# Fitting a Minibinder to a Hemerythrin-like Domain

The target is a hemerythrin-like domain-containing protein from an Omnitrophica bacterium, and the binder is a minibinder of 87 residues. Nothing here was tested at the bench: the structures and the effects on binding are all computer predictions.

Target sequence: MSDYIKMWRKEHAQILEVLLQVLQLDIFSRVGQTKLQELKRSLEAHLKSEDLGFFPVLKKAAETDTDLRRELFLFAADMDKIAAETRAFFRKVENDSMGKDIPAEFRRISAMIKSRIFREENLLMKEYEKVTSRK

Starting binder sequence: MIKSLLSYLVKIFKKLLKLLKDNGFSEKFIKDFEEKFESLVESFVKFVKKYFTDDDDEDDLDILLIDLVKILILQLFRSARRERRRR

Predicted complex (target, then binder):
Amino acid sequence: MSDYIKMWRKEHAQILEVLLQVLQLDIFSRVGQTKLQELKRSLEAHLKSEDLGFFPVLKKAAETDTDLRRELFLFAADMDKIAAETRAFFRKVENDSMGKDIPAEFRRISAMIKSRIFREENLLMKEYEKVTSRK
Amino acid sequence: MIKSLLSYLVKIFKKLLKLLKDNGFSEKFIKDFEEKFESLVESFVKFVKKYFTDDDDEDDLDILLIDLVKILILQLFRSARRERRRR
């Protein structure tokens, strides 16, 4: 397992642990908001790291691997959507647009984050290992 | 709840393996696909035990189960396409 994959999996675990903590808090409380900002920072740094290091490697390999290209096509729109909806959620919270639906919106965002991480670890990271272990 | 859904999924998967065998897929192909299924189910169970609680919404669990099924379907089609290309 590459050191980069170990790093991204560790970041996944940290994100999921903070996410579970936020789910157990009153999101409107000061403690809940503090923990939510911790999640935001961790998630933003992680997504940027993947955009700079993880996905470019897969996109380059997909230029000559038709099966990988199809896999990336099917998952790329979902991955971009999850990132965009997550950013929109945090903008809403920070712009004082916090309506009564915020707890439900956060639960939906949480499910999307779990789904993205599960798919990354069980599909895309295995492809990354194949690509980076080639001689 | 999660055990009953996984048990049903395993039963359907065993029927799928028999269908593949009856339609001329090699024993190596079927064994490789079965190993991928078993590995993915193990990962799913570990993920759920660690990051889901007894109070979690059933809809959130369904999303992850759908992800598992999507990954399996992609693996099946990729393996079938690769076997055809070897000819």

The chemical problem is a mixed surface. The chosen site lies on helices of the target, where greasy side chains such as Leu16, Leu20, Leu74, Phe75, Ile117, Phe118 and Leu123 sit among acids (Asp67, Glu71, Glu127) and bases (Arg107, Lys114, Arg119, Lys130). A binder has to cover the greasy parts without leaving the charges unanswered. The starting design was modelled to approach with its second and third helices and the loop between them. In the designs below, mutations were tried in small groups, each group made on the best design so far.

1. The first design combined Ser43→Asn on helix 2 + Thr53→Leu in the loop + Asp60→Glu + Leu74→Phe, both on helix 3. Together they were predicted to be helpful, and this became the best design so far. Asn43 kept the hydrogen bond to the target's Asn122. Leu53 reached the target's Leu20 and Gln24, where Thr53 had made no steady contact, and Glu60 added Arg107 to the existing contact with Ala111. Phe74 touched the target's Arg70, Glu71, Leu74 and Phe75, whereas Leu74 had met only Phe75. The added nonpolar contact probably helped, though the four mutations were not separated.

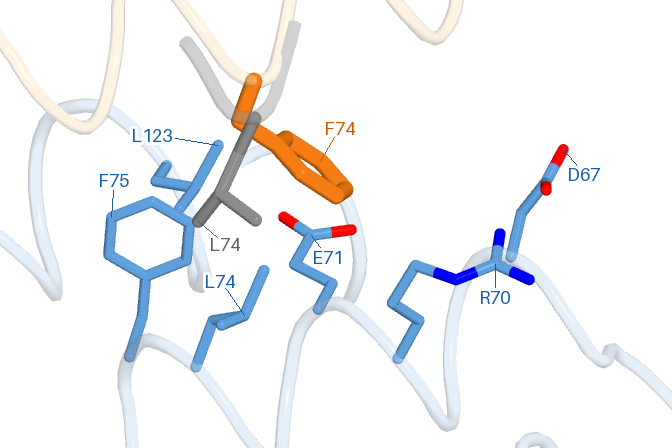
Close-up of Leu74→Phe, with the old side chain in gray, the new one in orange and the target's Asp67, Arg70, Glu71, Leu74, Phe75 and Leu123 in blue. These views use one predicted model apiece and draw its polar contacts as dashes; the text goes by what most predictions agree on, which may be fewer bonds.

2. Next came Phe13→Lys on helix 1 + Tyr51→Asn on helix 2 + Leu65→Tyr on helix 3. This group was also predicted to be helpful, so all three mutations were carried forward. Positions 13 and 65 had no steady contact with the target before or after. Asn51 did what Tyr51 had done, resting against the target's Leu16 while its backbone hydrogen-bonded to Lys114. The contacts therefore do not explain the gain.

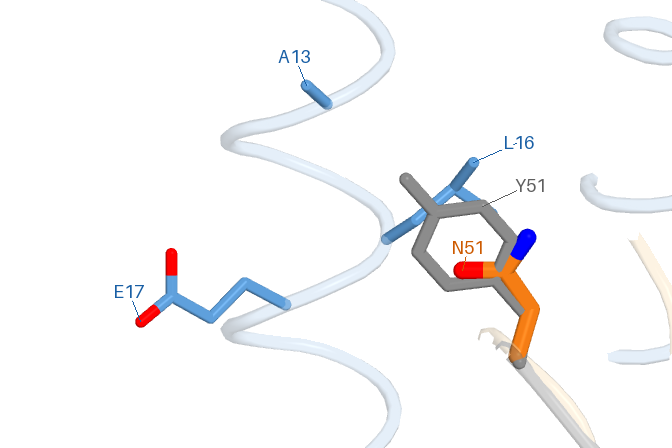
Close-up of Tyr51→Asn beside the target's Ala13, Leu16 and Glu17.

3. This design carried Leu40→Arg on helix 2 + Leu53→Met in the loop + Asp67→Tyr + Arg81→Tyr on helix 3. It was predicted to be strongly harmful, and the best design so far stayed in place. The binder's Asp67 had formed a salt bridge with the target's Arg119 and a hydrogen bond to Ser115. Tyr67 still touched both but bonded to Asp78 instead. Arg81 had paired with the target's Asp67, and Tyr81 made no steady contact. Met53 kept Leu23 but lost Leu20 and Gln24, while the Arg40 side chain hydrogen-bonded to the backbone of Asn122. Losing two salt bridges is a likely part of the cost.

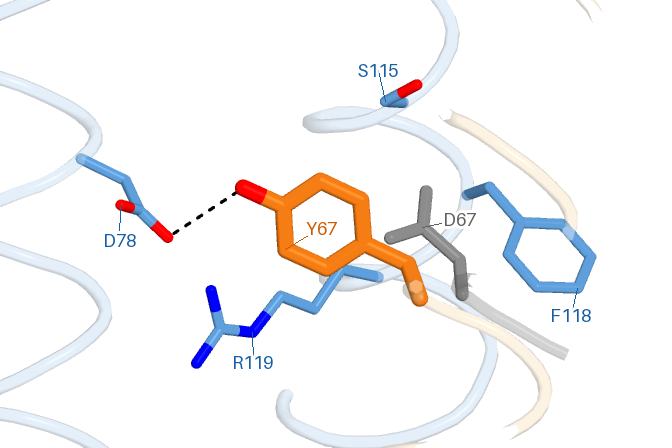
Close-up of Asp67→Tyr with the target's Asp78, Ser115, Phe118 and Arg119.

4. Phe44→Met + Phe47→His on helix 2 were joined by Leu68→Glu on helix 3. The combination was predicted to be strongly harmful and was dropped. In the best design so far, all three original residues lay against the target's Phe118, and Phe47 also covered Leu16, Lys114 and Ile117. The new design could not be placed reliably on the target, so its own contacts are unknown. A charged Glu and a more polar His were probably poor company for that greasy surface.

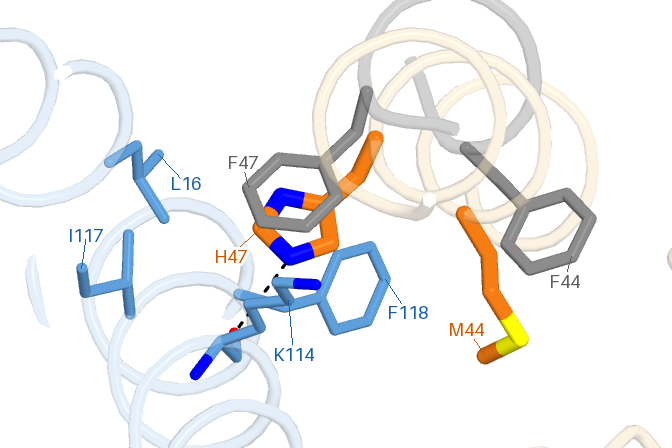
Close-up of Phe44→Met and Phe47→His with the target's Leu16, Lys114, Ile117 and Phe118.

5. Lys21→Arg on helix 1 + Ser39→Gln on helix 2 + Asp55→Glu in the loop made up the next design. It was predicted to be harmless, with no clear gain, so the best design so far was kept. None of the three positions touched the target steadily before or after, which fits the result. The salt bridge between the binder's Asp56 and the target's Lys114 disappeared from the model without a noticeable penalty.

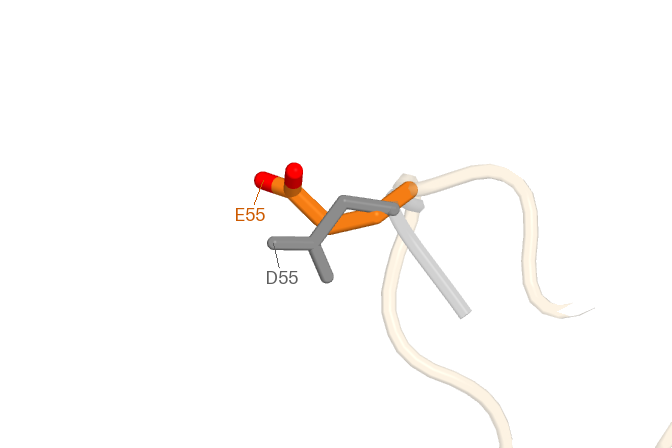
Close-up of Asp55→Glu, with no target residue close enough to be drawn.

6. Here Leu40→Val + Phe47→Met on helix 2 were combined with Arg78→Leu + Arg81→Trp on helix 3. The group was predicted to be strongly harmful and was not kept. Arg78 had made salt bridges with the target's Glu71 and Glu127, and Arg81 had made one with Asp67. Leu78 and Trp81 made no steady contact. Met47 lost Ile117 but kept Leu16, Lys114 and Phe118, and Val40 moved from Asn122 to Phe118. Uncharged side chains cannot replace the lost charge pairs, which probably mattered.

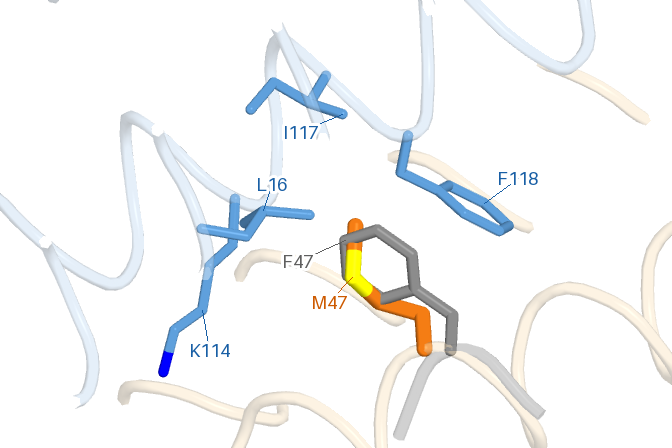
Close-up of Phe47→Met with the target's Leu16, Lys114, Ile117 and Phe118.

7. The mutations were Leu53→Phe in the loop + Glu60→Ile + Ile71→His on helix 3. As a set they were predicted to be strongly harmful, leaving the best design so far unchanged. Phe53 held on to Leu20 and Gln24 but lost Leu23, and Ile60 still met Ala111. Ile71 had touched the target's Phe75, Arg119 and Leu123, of which His71 kept only Leu123. The neighboring Phe74 lost Phe75 as well. The more polar His may have suited this greasy pocket less well.

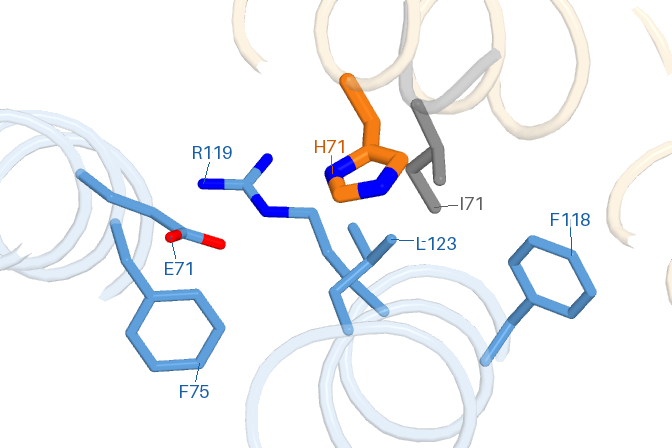
Close-up of Ile71→His with the target's Glu71, Phe75, Phe118, Arg119 and Leu123.

8. Phe44→Tyr on helix 2 + Phe52→Leu in the loop + Leu68→Tyr + Arg78→Phe on helix 3 were tried together. The result was predicted to be strongly harmful, and none was carried forward. Beforehand, Phe44 and Leu68 covered the target's Phe118, Phe52 lay on Lys114, and Arg78 paired with Glu71 and Glu127. The model gave no trustworthy position for the new complex. Phe78 has no charge to offer those acids, a plausible contributor among four changes.

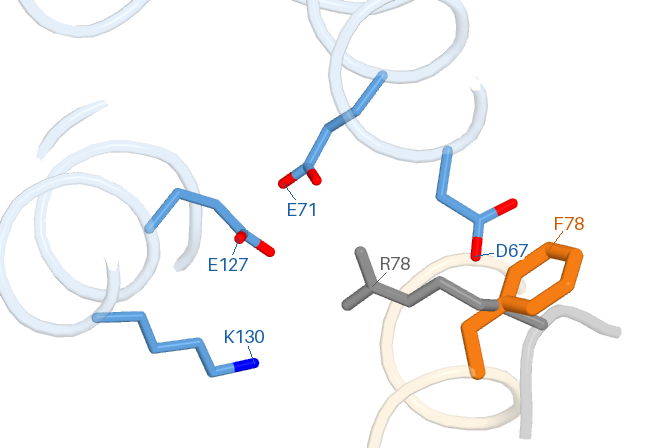
Close-up of Arg78→Phe, laid onto the earlier design's pose, with the target's Asp67, Glu71, Glu127 and Lys130.

9. This design had Phe52→Gln in the loop + Ile63→Leu + Leu64→Phe + Phe74→Asn on helix 3. It was predicted to be strongly harmful, so the best design so far remained. Gln52 left Lys114 for Leu20, and Leu63 lost its predecessor's contact with the target's Met112. Phe64 kept Phe118 and gained Lys114 and Ser115. Asn74 only grazed Glu71, giving up Leu74 and Phe75. Small, polar Asn was probably a weak substitute for Phe there, whatever Phe64 gained.

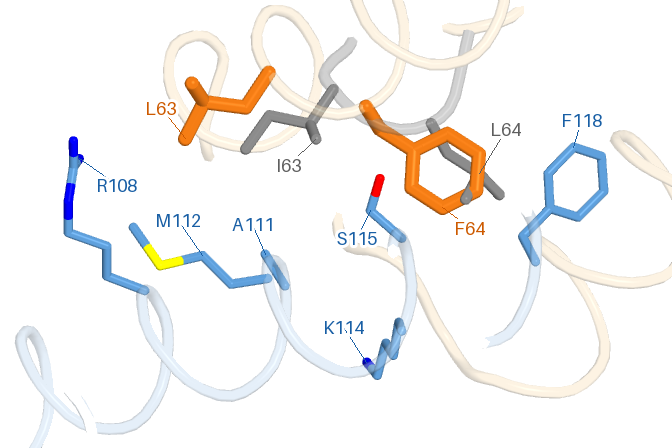
Close-up of Ile63→Leu and Leu64→Phe with the target's Arg108, Ala111, Met112, Lys114, Ser115 and Phe118.

10. Leu40→Val + Asn51→His on helix 2 went in with Glu60→Leu + Arg85→Lys on helix 3. The four were predicted to be strongly harmful and were set aside. Val40 lost the target's Asn122, while His51 retained both the Leu16 contact and the backbone hydrogen bond to Lys114. Leu60 touched Arg107 and Arg108 as well as Ala111, and Lys85 lost a faint contact with Asp67. Asp56 lost its salt bridge with Lys114, but Asp55 gained one with Arg107. These modest shifts do not account for so large a drop.

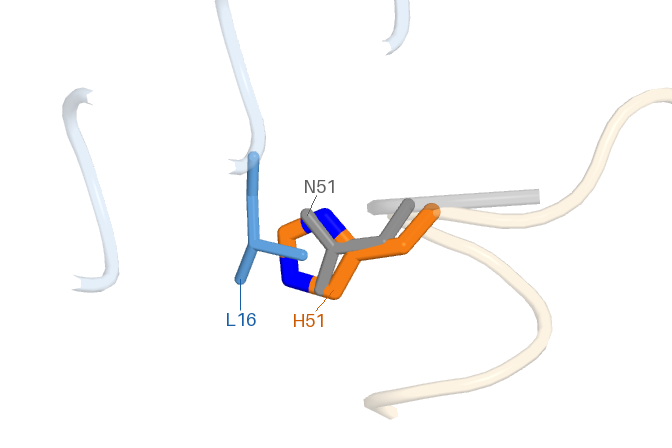
Close-up of Asn51→His with the target's Leu16.

11. All four mutations sat on helix 3: Asp67→Gln + Ile71→Val + Phe74→His + Arg85→Gln. They were predicted to be harmful, though less severely than many other groups, and were not kept. Gln67 still hydrogen-bonded to the target's Arg119 but lost the salt bridge and the bond to Ser115. Val71 lost Phe75 and gained Asn122. His74 gave up Leu74 and Phe75 for Leu123 and a hydrogen bond to Glu127. Neutral Gln cannot supply the charge of Asp, which may explain part of the loss.

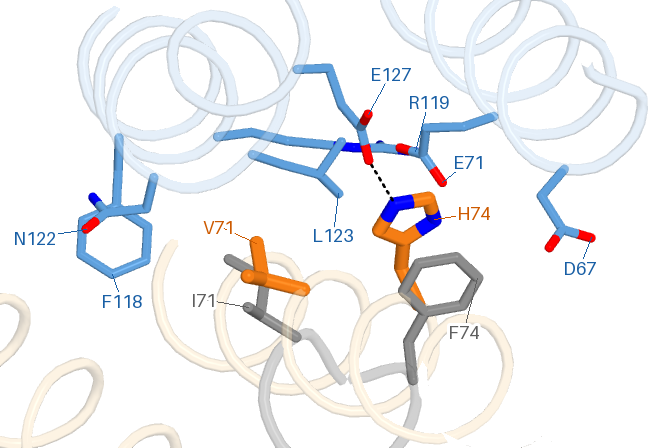
Close-up of Ile71→Val and Phe74→His with the target's Asp67, Glu71, Phe118, Arg119, Asn122, Leu123 and Glu127.

12. Phe47→Glu on helix 2 was paired with Leu64→Ala + Phe74→Glu on helix 3. This design was predicted to be strongly harmful, and the best design so far stood. Phe47 and Leu64 had both met the target's Phe118, and Phe74 had covered Glu71, Leu74 and Phe75. No dependable placement emerged for the new design. Glu at position 74 would put a negative charge near the target's own Glu71, an unfavorable match that may have contributed.

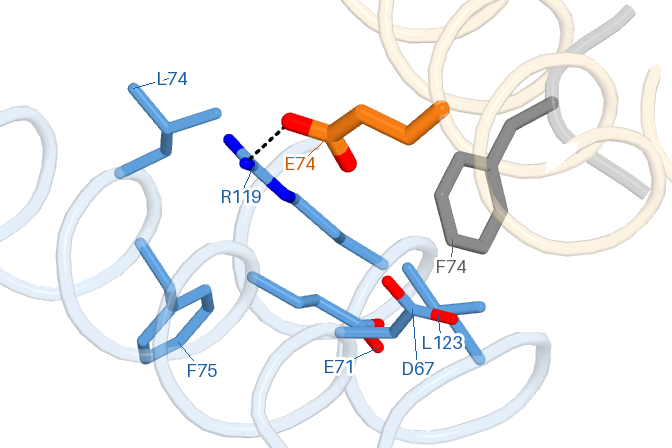
Close-up of Phe74→Glu with the target's Asp67, Glu71, Leu74, Phe75, Arg119 and Leu123.

13. The next set was Leu40→Ile + Phe47→Glu on helix 2 + Arg85→Lys on helix 3. It was predicted to be strongly harmful and was discarded. Leu40 had touched Asn122, Arg85 had made only a faint contact with Asp67, and Phe47 had covered Leu16, Lys114, Ile117 and Phe118. The new complex had no reliable modelled position. Since the other two swaps were mild, suspicion falls on the charged Glu47, although it was not tested alone.

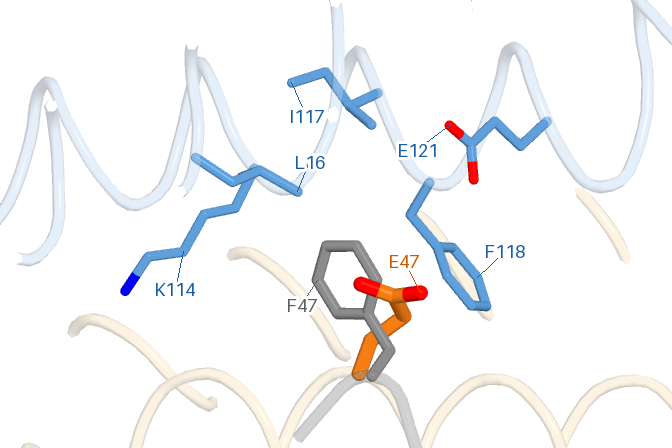
Close-up of Phe47→Glu with the target's Leu16, Lys114, Ile117, Phe118 and Glu121.

14. Two loop mutations, Phe52→Leu + Leu53→Asn, were joined by Arg85→Gln on helix 3. They were predicted to be harmless, and without a clear gain they were not carried forward. Leu52 and Asn53 kept only light contact with the target, at Leu20 and Lys114 for the first and Leu20, Leu23 and Gln24 for the second. Gln85 made none. Asp56 lost its salt bridge with Lys114, but Glu60 formed one with the same residue, which may have offset the loss.

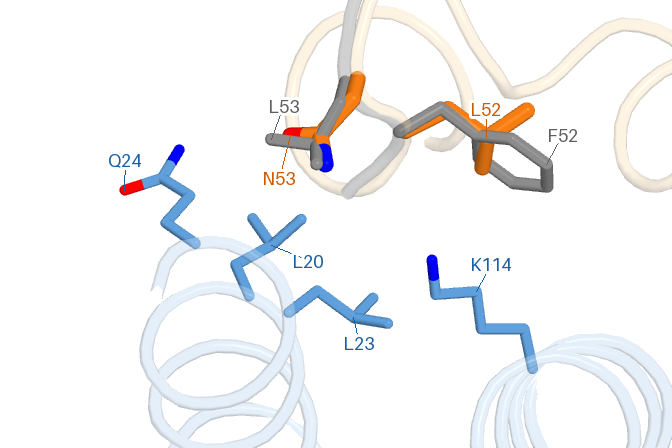
Close-up of Phe52→Leu and Leu53→Asn with the target's Leu20, Leu23, Gln24 and Lys114.

15. Phe52→Trp in the loop + Ile63→Leu + Phe74→Lys on helix 3 formed this design. It was predicted to be strongly harmful, so the best design so far was retained. Trp52 kept Lys114 and added Ala111, yet Leu63 lost Met112. Lys74 made only slight contact with the target's Leu74, and the binder's Lys70 and Ile71 both lost Phe75. A charged Lys was probably a poor replacement for Phe beside those greasy residues.

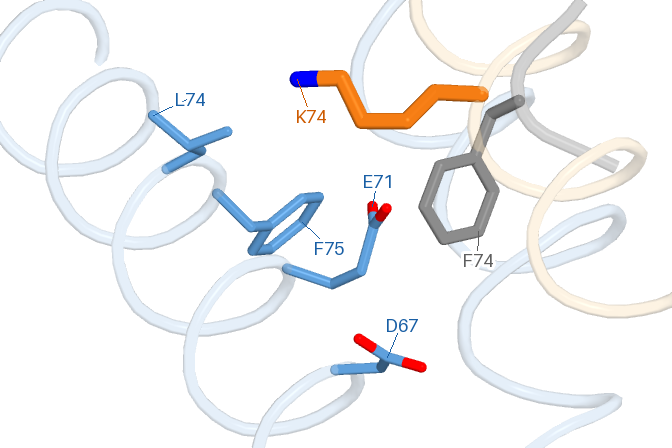
Close-up of Phe74→Lys with the target's Asp67, Glu71, Leu74 and Phe75.

16. Leu40→His + Phe44→Trp on helix 2 were combined with Leu64→Met + Asp67→His on helix 3. The group was predicted to be harmful and was not adopted. Trp44 stayed on the target's Phe118, and Met64 added Lys114 and Ser115 to that contact. His40 made only light contact. His67 hydrogen-bonded to Ser115 and Arg119, but the salt bridge with Arg119 was gone. Losing Asp's negative charge opposite Arg119 may have outweighed the new contacts.

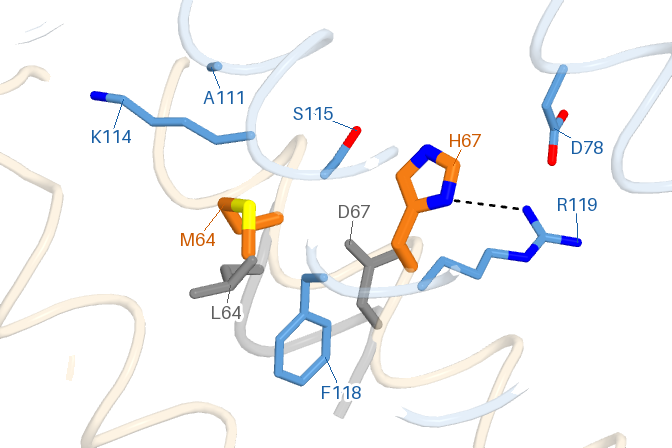
Close-up of Leu64→Met and Asp67→His with the target's Asp78, Ala111, Lys114, Ser115, Phe118 and Arg119.

17. This design joined Asn51→Tyr on helix 2 to Leu61→Ile + Asp67→Ala + Lys70→Gly on helix 3. It was predicted to be harmful, and the best design so far was left as it was. Tyr51 kept the Leu16 contact and the backbone hydrogen bond to Lys114, and position 61 touched nothing steadily in either form. Ala67 lost both the salt bridge with Arg119 and the hydrogen bond to Ser115, while Gly70 lost Phe75. Small Ala and Gly have little to offer in place of those side chains, a likely part of the cost.

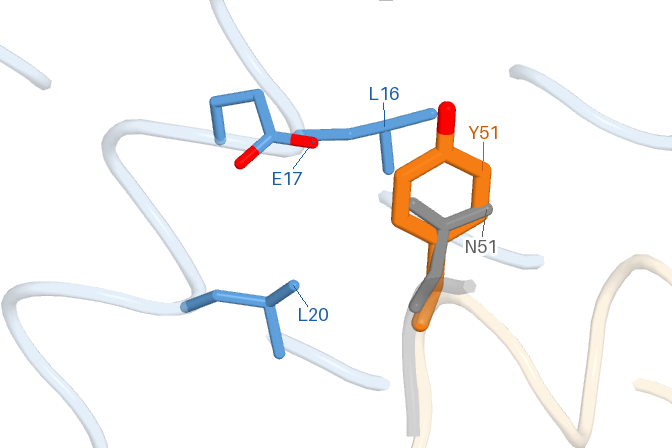
Close-up of Asn51→Tyr with the target's Leu16, Glu17 and Leu20.

18. Leu40→Phe + Phe47→Leu on helix 2 were tried with Glu60→Ser + Arg81→Glu on helix 3. The combination was predicted to be strongly harmful and was rejected. Phe47 had spanned Leu16, Lys114, Ile117 and Phe118, Glu60 had touched Ala111, and Arg81 had paired with the target's Asp67. The model could not settle on a position for the new design. Glu81 would set one negative charge against another at Asp67, which may have added to the harm.

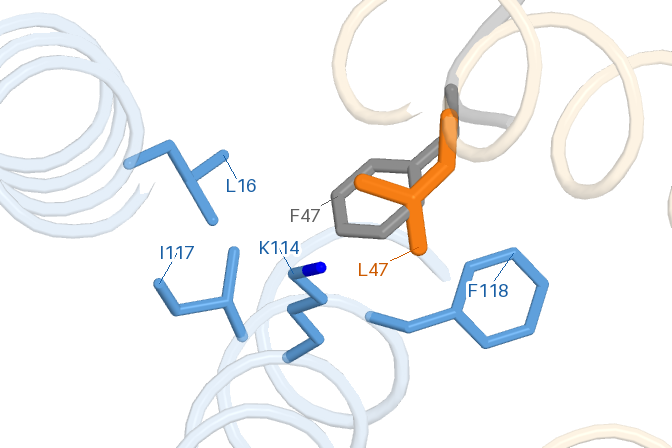
Close-up of Phe47→Leu with the target's Leu16, Lys114, Ile117 and Phe118.

The overall best was the design reached in paragraph 2, which carries the seven mutations of the first two groups and was predicted to bind better than the start.

Final binder sequence: MIKSLLSYLVKIKKKLLKLLKDNGFSEKFIKDFEEKFESLVENFVKFVKKNFLDDDDEDELDILYIDLVKILIFQLFRSARRERRRR

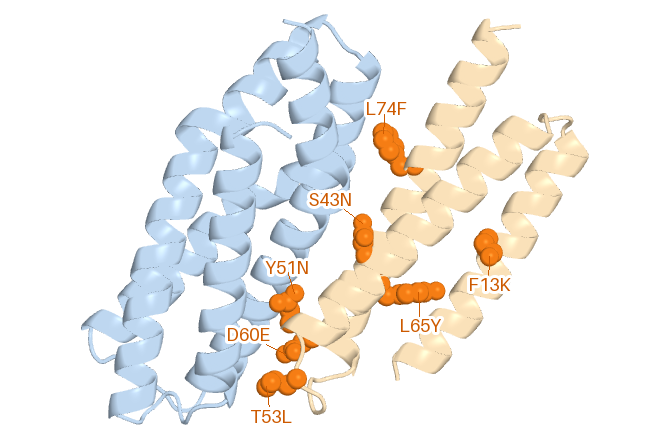
The whole final complex, with the target in pale blue, the binder in pale orange and the side chains that differ from the start as orange spheres.

What does this target want from a binder? The predictions favor a broad aromatic side chain at position 47, against Leu16, Lys114, Ile117 and Phe118. Every group that replaced Phe47, whether with Met, Leu, His or Glu, was strongly harmful. Phe is likewise favored at position 74, near Leu74 and Phe75, since groups bringing in Asn, His, Glu or Lys all did worse. Greasy residues at 44, 64, 68 and 71 support the same surface, but their individual worth is less certain.

Charge should be matched as well. An acid at position 67 suits the target's Arg119 and Ser115, and groups with Tyr, Gln, His or Ala there were all harmful. Arg78 and Arg81 answer the target's acids, and losing them always coincided with a large predicted loss. The loop looks more forgiving, since Leu52 and Asn53 were tolerated together, as was the loss of the Asp56 salt bridge.

The predictions advise against putting charge or small polar groups in the greasy contacts, and against removing the charges that face opposite ones. Because mutations were always tried in groups, these are consistent patterns and not proven effects of single residues.